The target is a DUF6301 family protein from Nocardia, possibly a single domain of it. The site spans one face of a helix and the neighbouring strands and loops.

Target sequence: MENQLRLSADYDGAVRIATLAAGFDWTWYIDKDLQRFCDAAGWTITGSTKRHDALRTDLRIQSRSAKVGFVKRMFDDIYLPVTDPGDESLPWEQRQTALINTFAAVGDRLIDALGPPTRHEPGEDKAEDEALLWDRHRVWIRLEFGWREICLRLASAQWQAIADAEEKYNAGHW

Starting nanobody: QVQLQESGGGLVQPGGSLRLSCAASGTYRLLLEMGWYRQAPGKERELVASISLSGRTKYAESVEGRFTISRDNVKNTLYLQMNSLKPEDTAMYYCRDDYYGSWGQGTQVTVSS

In silico complex, binder last:
Amino acid sequence: MENQLRLSADYDGAVRIATLAAGFDWTWYIDKDLQRFCDAAGWTITGSTKRHDALRTDLRIQSRSAKVGFVKRMFDDIYLPVTDPGDESLPWEQRQTALINTFAAVGDRLIDALGPPTRHEPGEDKAEDEALLWDRHRVWIRLEFGWREICLRLASAQWQAIADAEEKYNAGHW
Amino acid sequence: QVQLQESGGGLVQPGGSLRLSCAASGTYRLLLEMGWYRQAPGKERELVASISLSGRTKYAESVEGRFTISRDNVKNTLYLQMNSLKPEDTAMYYCRDDYYGSWGQGTQVTVSS
């Protein structure tokens, strides 16, 4: 089927990191979690937590980086691409096709490894707003669209609660 | 909640072909695992074919080699190409979102001389 247009992705890497995160004993205290998670993942802390550039990953893609996120100075997520970025020289329809197909392919691999998502956030206005979520031990594992790539987010319950509250506010605002 | 609408059924002679479509709408734009099922009068509903989010397929033995399931994640549409149709393929055909358990209303396929 012509639907084979995809971004270059590290499927095995995405599955490995999601599976590791699902079994990891998260506290969301950065001093207890970050080095321990990086050791388990084979990752390196490369920047300060204040700059949100913090990790070099082992994924087999061009951008081998992950960002450490904070809300009110509390460690609340790790966010990373699992694909190369899309080719901006392609027509819009082809760029969207590649993103959607790649999200589906990574998603299928995660479903095989983790089972069905606990939650599926719909893309009400566009596909790129969709996410697949697995609620695991003290972590939400999220497969998301990024700007030009497909991304994983490993999120605390606090991160997820804030995101849910913002969605509820925006829906009620309209 | 996803809403499913089948189309493409009809009357066809043995050896003929039909293509069924299942259009999906609702809050879940990207469907997960999907399937085509069929039910002949007096029989239990049975799986005909299923397809994963990325396009991996399974087929009932009675249709393998004759039927092809496919999906278009951009259009959020599921298809069943039915070739070399036989009278025993006569049934009401349903698409299903296997993740949520939602069913379409069905489309009749009748294979008769």

Numbering runs sequentially along each chain, not by an antibody scheme. Substitutions are made in the binder's parent sequence, the best design so far. All structures and outcomes are computed predictions, untested by experiment.

## Step 1

Problem: What do R29N and L30Q do in CDR1?

Solution: Predicted affinity falls sharply. Binder Arg29 and Leu30 originally make backbone hydrogen bonds to target Glu130, with Leu30 against target Phe103. The variant cannot be placed reliably; a polar amide may suit that aromatic neighbour poorly.

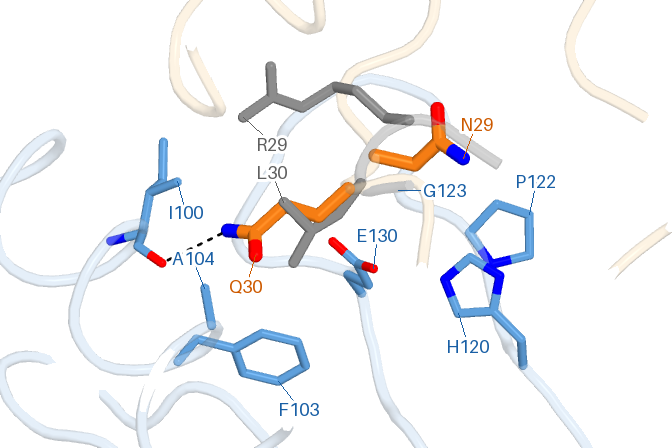
R29N and L30Q near target Phe103 and Glu130, with old side chains gray, new ones orange and target residues blue. These views use one predicted model apiece and draw its polar contacts as dashes; the description keeps to bonds found in a majority of the models.

## Step 2

Problem: How do Y28F and R29K fare in CDR1?

Solution: Predicted binding is stronger, and this becomes the parent sequence. Phe28, lacking the hydroxyl, keeps target His120 and adds Pro122. Lys29 retains the backbone bond to target Glu130 and reaches Lys126, while binder Leu30 gains target Ala127 and Phe145. Either substitution could be responsible.

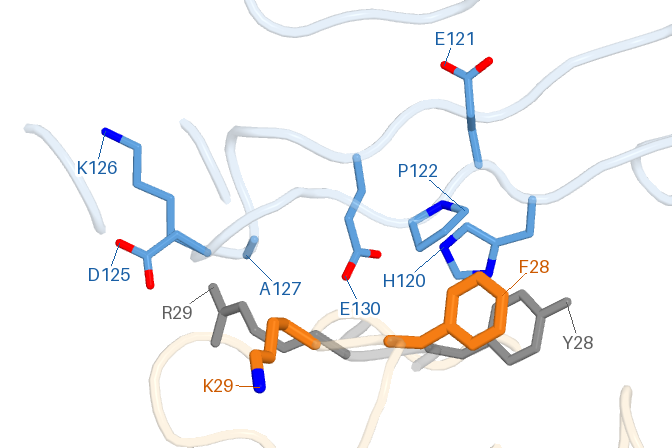
Y28F and R29K beside target His120, Pro122 and Lys126.

## Step 3

Problem: What follows from K29N in CDR1 with L53I in CDR2?

Solution: Predicted affinity is far lower. In the parent, Lys29 touches target Lys126 and Ala127, and Leu53 meets target Ala104. No convincing binding mode remains. Both Asn29 variants fare badly, although neither isolates that substitution.

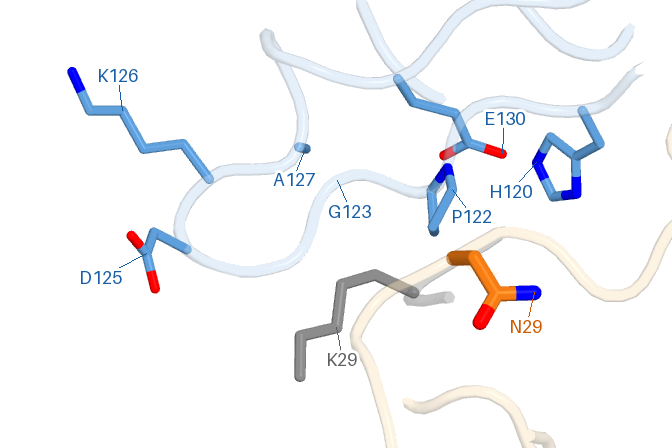
K29N near target Lys126, Ala127 and Glu130.

## Step 4

Problem: How does F28H in CDR1 combine with L53V in CDR2?

Solution: The pair is predicted to be severely damaging, leaving the binder's placement uncertain. Histidine is more polar and valine shorter, which may weaken packing against target Pro122 and Ala104, respectively.

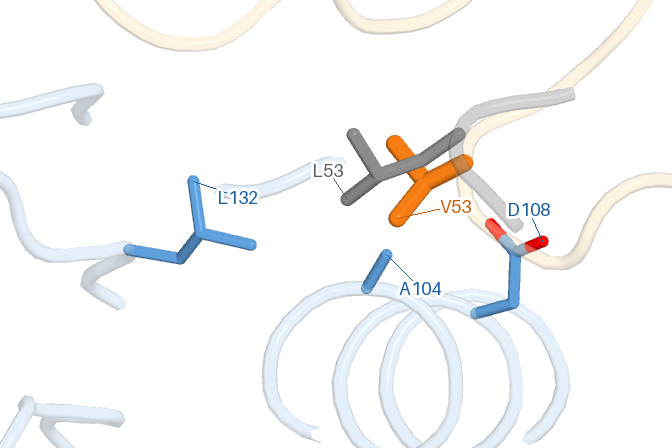
L53V overlaid on the parent's pose, near target Ala104, Asp108 and Leu132.

## Step 5

Problem: What happens with S54W and G55H in CDR2?

Solution: Predicted binding is much weaker, with no dependable pose. The parent's Ser54 hydrogen-bonds to target Asp108, which binder Gly55 only grazes. Tryptophan removes the hydroxyl, and two rings probably crowd this turn.

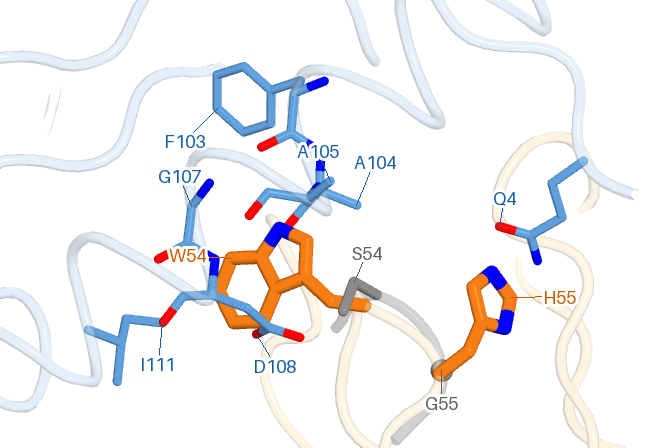
S54W and G55H overlaid on the parent's pose, near target Ala105 and Asp108.

## Step 6

Problem: What about L30I in CDR1 and S54N in CDR2?

Solution: Predicted affinity falls. Ile30 keeps leucine's packing partners but loses a backbone bond to target His120. Asn54 bonds to target Arg6 while giving up serine's side-chain bond to Asp108, possibly a poor exchange.

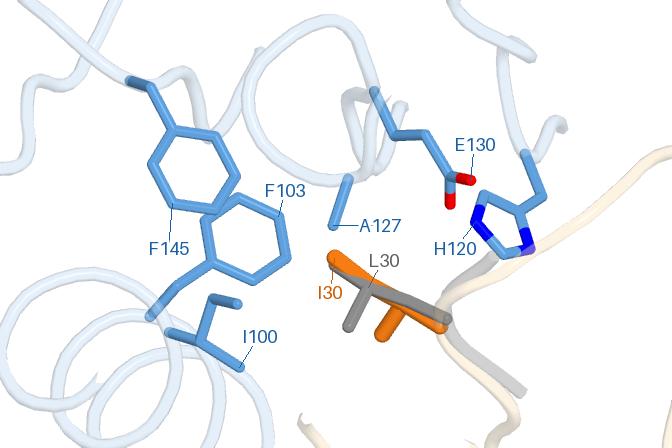
L30I among target Phe103, His120 and Glu130.

## Step 7

Problem: How do T27K in CDR1 and T57A in CDR2 affect binding?

Solution: Predicted affinity rises, and both are carried forward. Lys27 rests on target Pro122 as threonine does, and binder position 57 has no lasting target contact either way. The contacts do not explain the gain.

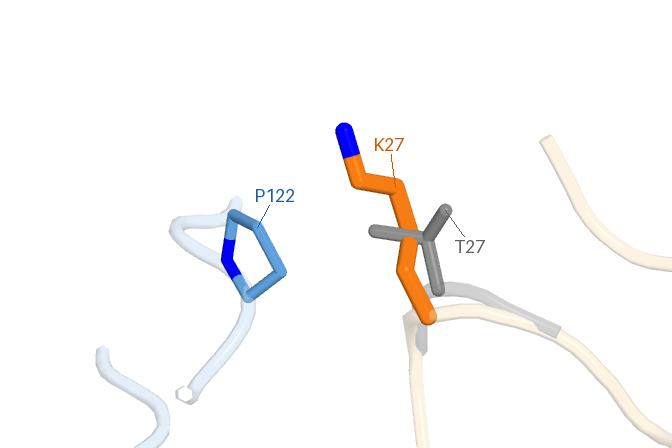
T27K beside target Pro122.

## Step 8

Problem: What results from L53H in CDR2 with Y100T in CDR3?

Solution: Predicted binding is far weaker, and no reliable complex emerges. The parent's Tyr100 only brushes target His120, whereas its Leu53 lies against target Ala104. Polar histidine may be unsuited to that hydrophobic patch.

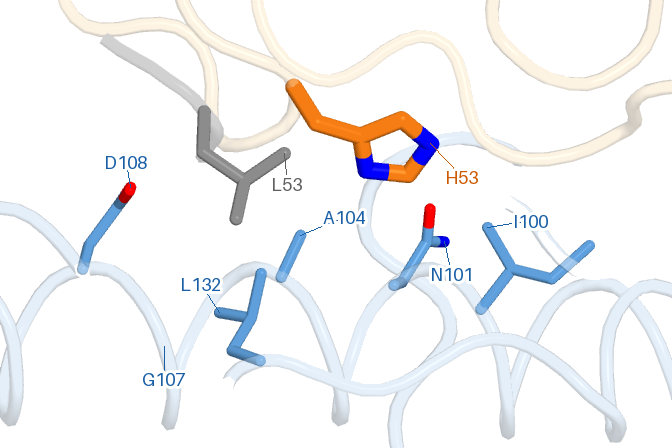
L53H near target Ala104, Asp108 and Leu132.

## Step 9

Problem: What do L53M and Y100R do at those positions?

Solution: They are predicted to be advantageous and join the parent sequence. Flexible, unbranched Met53 extends beyond target Ala104 to Phe103, Gly107 and Leu132. Arg100 hydrogen-bonds to target His120, which binder Leu32 and Tyr99 now also touch. Both patches plausibly contribute.

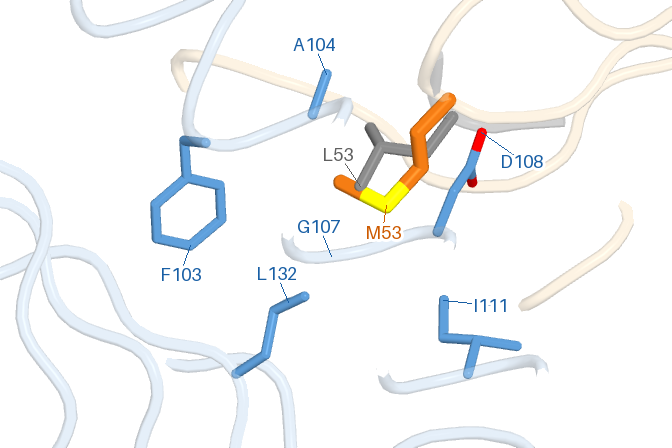
L53M among target Phe103, Ala104, Gly107 and Leu132.

## Step 10

Problem: How does the reversal M53L fare alongside Y99W in CDR3?

Solution: Predicted affinity is about the same, so the parent stays. Leu53 lacks methionine's contacts with target Phe103 and Leu132. Trp99 preserves tyrosine's bond to the target Pro117 backbone and trades Pro116 for Arg119. Gains and losses may cancel.

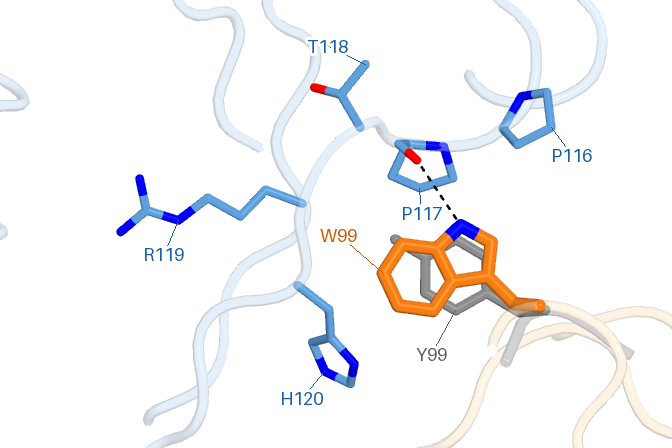
Y99W beside target Pro117, Arg119 and His120.

## Step 11

Problem: What is the effect of S54K and R56M in CDR2?

Solution: Predicted affinity falls steeply, and the variant finds no trustworthy pose. The substitutions remove Ser54's hydroxyl bond to target Asp108 and Arg56's salt bridges to target Asp108 and Asp112, suggesting that this acidic patch anchors the loop.

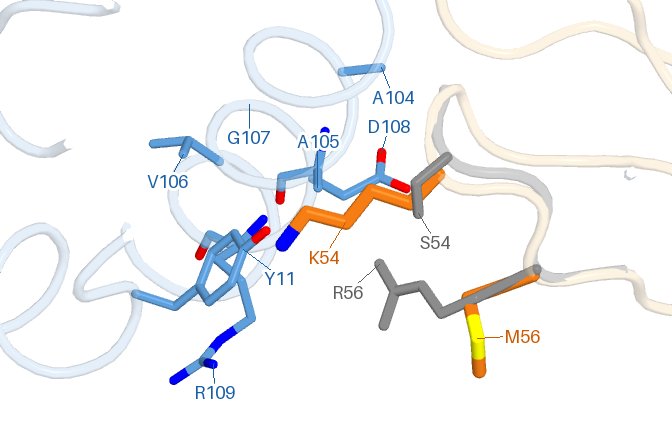
S54K and R56M overlaid on the parent's pose, near target Ala105 and Asp108.

## Step 12

Problem: How do Y99S and R100L perform in CDR3?

Solution: Predicted binding is weaker. Neither new residue holds onto the target, so their predecessors' packing and hydrogen bonds along target Pro116, Pro117 and His120 disappear. Serine is probably too short, and leucine's side chain cannot hydrogen-bond.

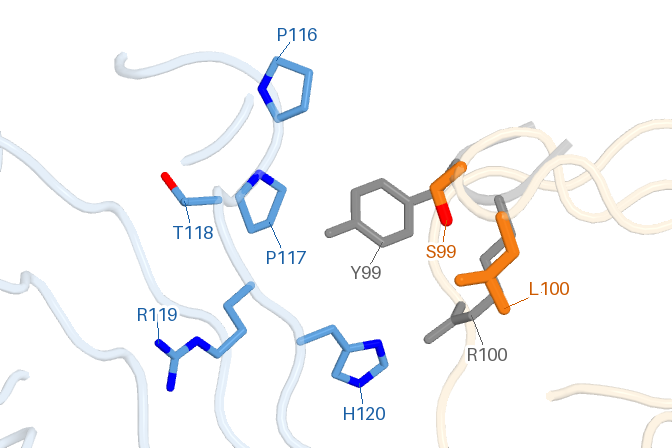
Y99S and R100L near target Pro116, Pro117 and His120.

## Step 13

Problem: What comes of L30I and L32I in CDR1?

Solution: The pair is predicted to be tolerated, without displacing the parent. Ile30 still meets target Phe103; Ile32 loses target Ile111 but keeps Pro117, His120 and Leu132. This hints that S54N causes the loss in step 6, though the backgrounds differ.

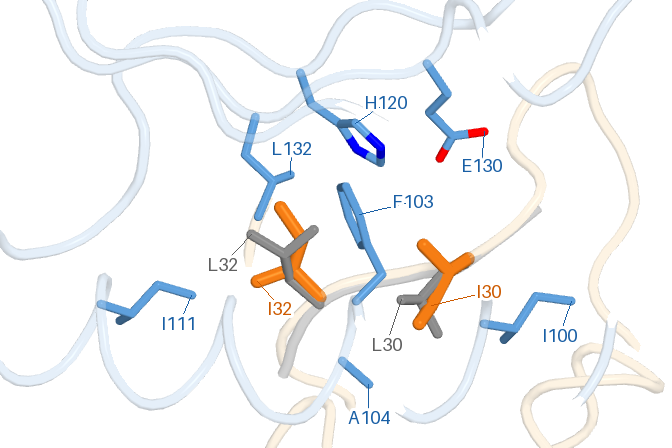
L30I and L32I among target Phe103, Ile111 and Leu132.

## Step 14

Problem: What if F28V in CDR1 accompanies G55D in CDR2?

Solution: Predicted affinity is much lower. Val28 keeps target Pro122 but loses His120 and Glu121, and binder Lys29 loses its backbone bond to target Glu130. Asp55 bonds to target Gln4 yet approaches the like-charged Glu2. Lost packing and repulsion may both matter.

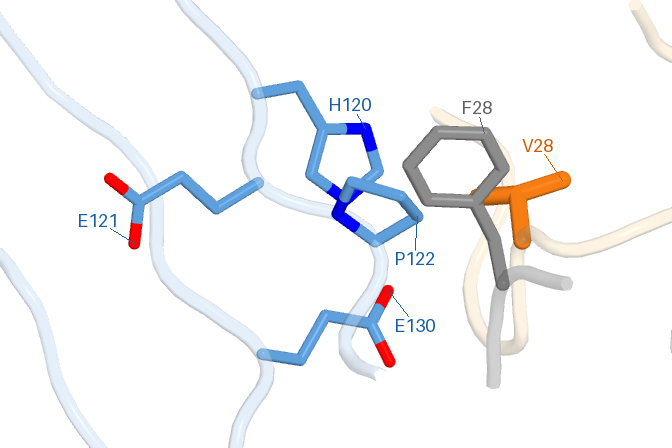
F28V beside target His120, Glu121 and Pro122.

## Step 15

Problem: How do K29R in CDR1 and S52T in CDR2 compare with the parent?

Solution: Predicted binding is essentially unchanged, and neither is kept. Thr52 preserves the hydroxyl bond to target Asp108. Arg29 adds contacts including target Gln96, Ile100 and Phe145, while binder Arg56 and Tyr99 lose some packing. Extra contacts need not improve a design.

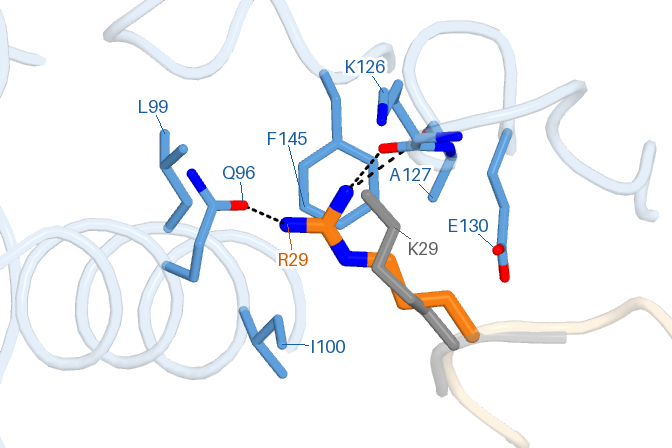
K29R near target Gln96, Ile100 and Phe145.

## Step 16

Problem: What do F28W in CDR1 and Y99H in CDR3 yield?

Solution: Predicted affinity holds roughly level, and the parent remains. Trp28 covers target His120 and Pro122 and bonds to the His120 backbone. That may offset the smaller His99, which only skims target Pro116 and Pro117.

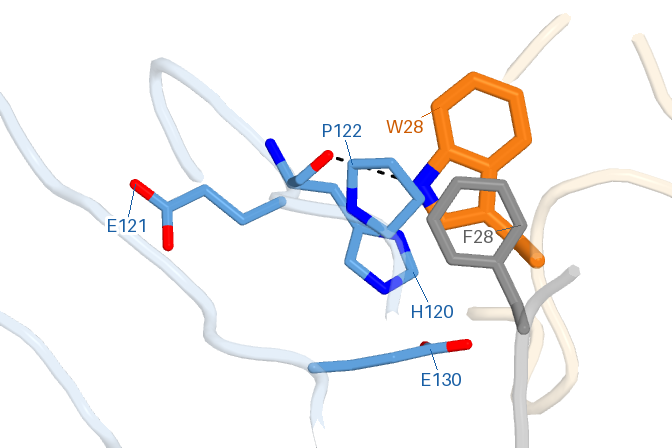
F28W beside target His120 and Pro122.

## Step 17

Problem: How does F28L in CDR1 fare with R100F in CDR3?

Solution: This pair is predicted to be strongly damaging. Leu28 keeps target His120 and Pro122 but loses Glu121. Phe100 cannot make arginine's hydrogen bond to target His120, and binder Leu32 and Tyr99 also lose that histidine, suggesting a loosened patch.

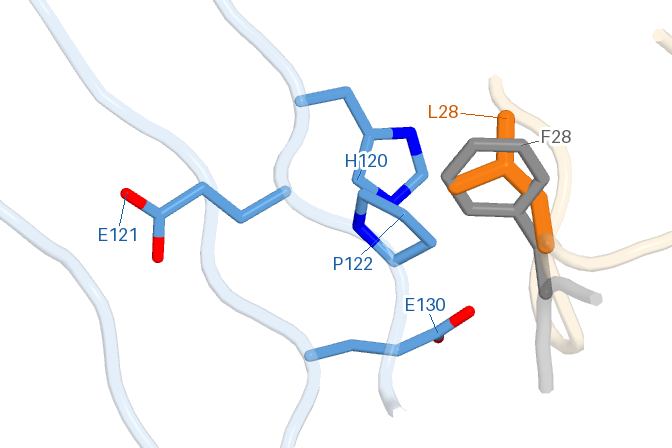
F28L near target His120, Glu121 and Pro122.

## What the target wants

The best design carries T27K, Y28F, R29K, L53M, T57A and Y100R. Its interface is confidently modelled, and its predicted affinity is far higher than the starting nanobody's.

Final sequence: QVQLQESGGGLVQPGGSLRLSCAASGKFKLLLEMGWYRQAPGKERELVASISMSGRAKYAESVEGRFTISRDNVKNTLYLQMNSLKPEDTAMYYCRDDYRGSWGQGTQVTVSS

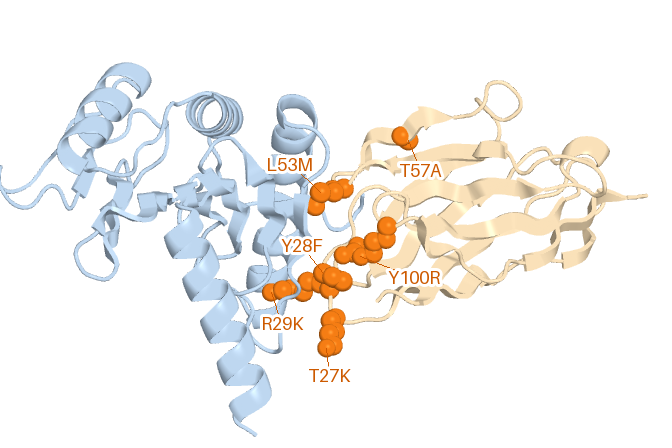
The final complex, with the target pale blue, the binder pale orange and substituted side chains as orange spheres.

Because substitutions come in pairs, individual preferences are inferred. In CDR1, the predictions favor phenylalanine or tryptophan at 28 against target His120 and Pro122, lysine or arginine at 29 with its backbone bonded to target Glu130, and leucine or isoleucine at 30 and 32 against target Phe103 and Leu132.

In CDR2, they favor small hydroxyl side chains at 52 and 54 and arginine at 56 around target Asp108 and Asp112, with methionine or leucine at 53. In CDR3, they favor a large aromatic at 99 beside target Pro117 and arginine at 100 beside target His120.

The predictions argue against asparagine at 29, polar replacements at 30 or 53, beta-branching at 53, aliphatic residues at 28, bulky or charged residues at 54 and 55, and purely hydrophobic replacements for Arg100.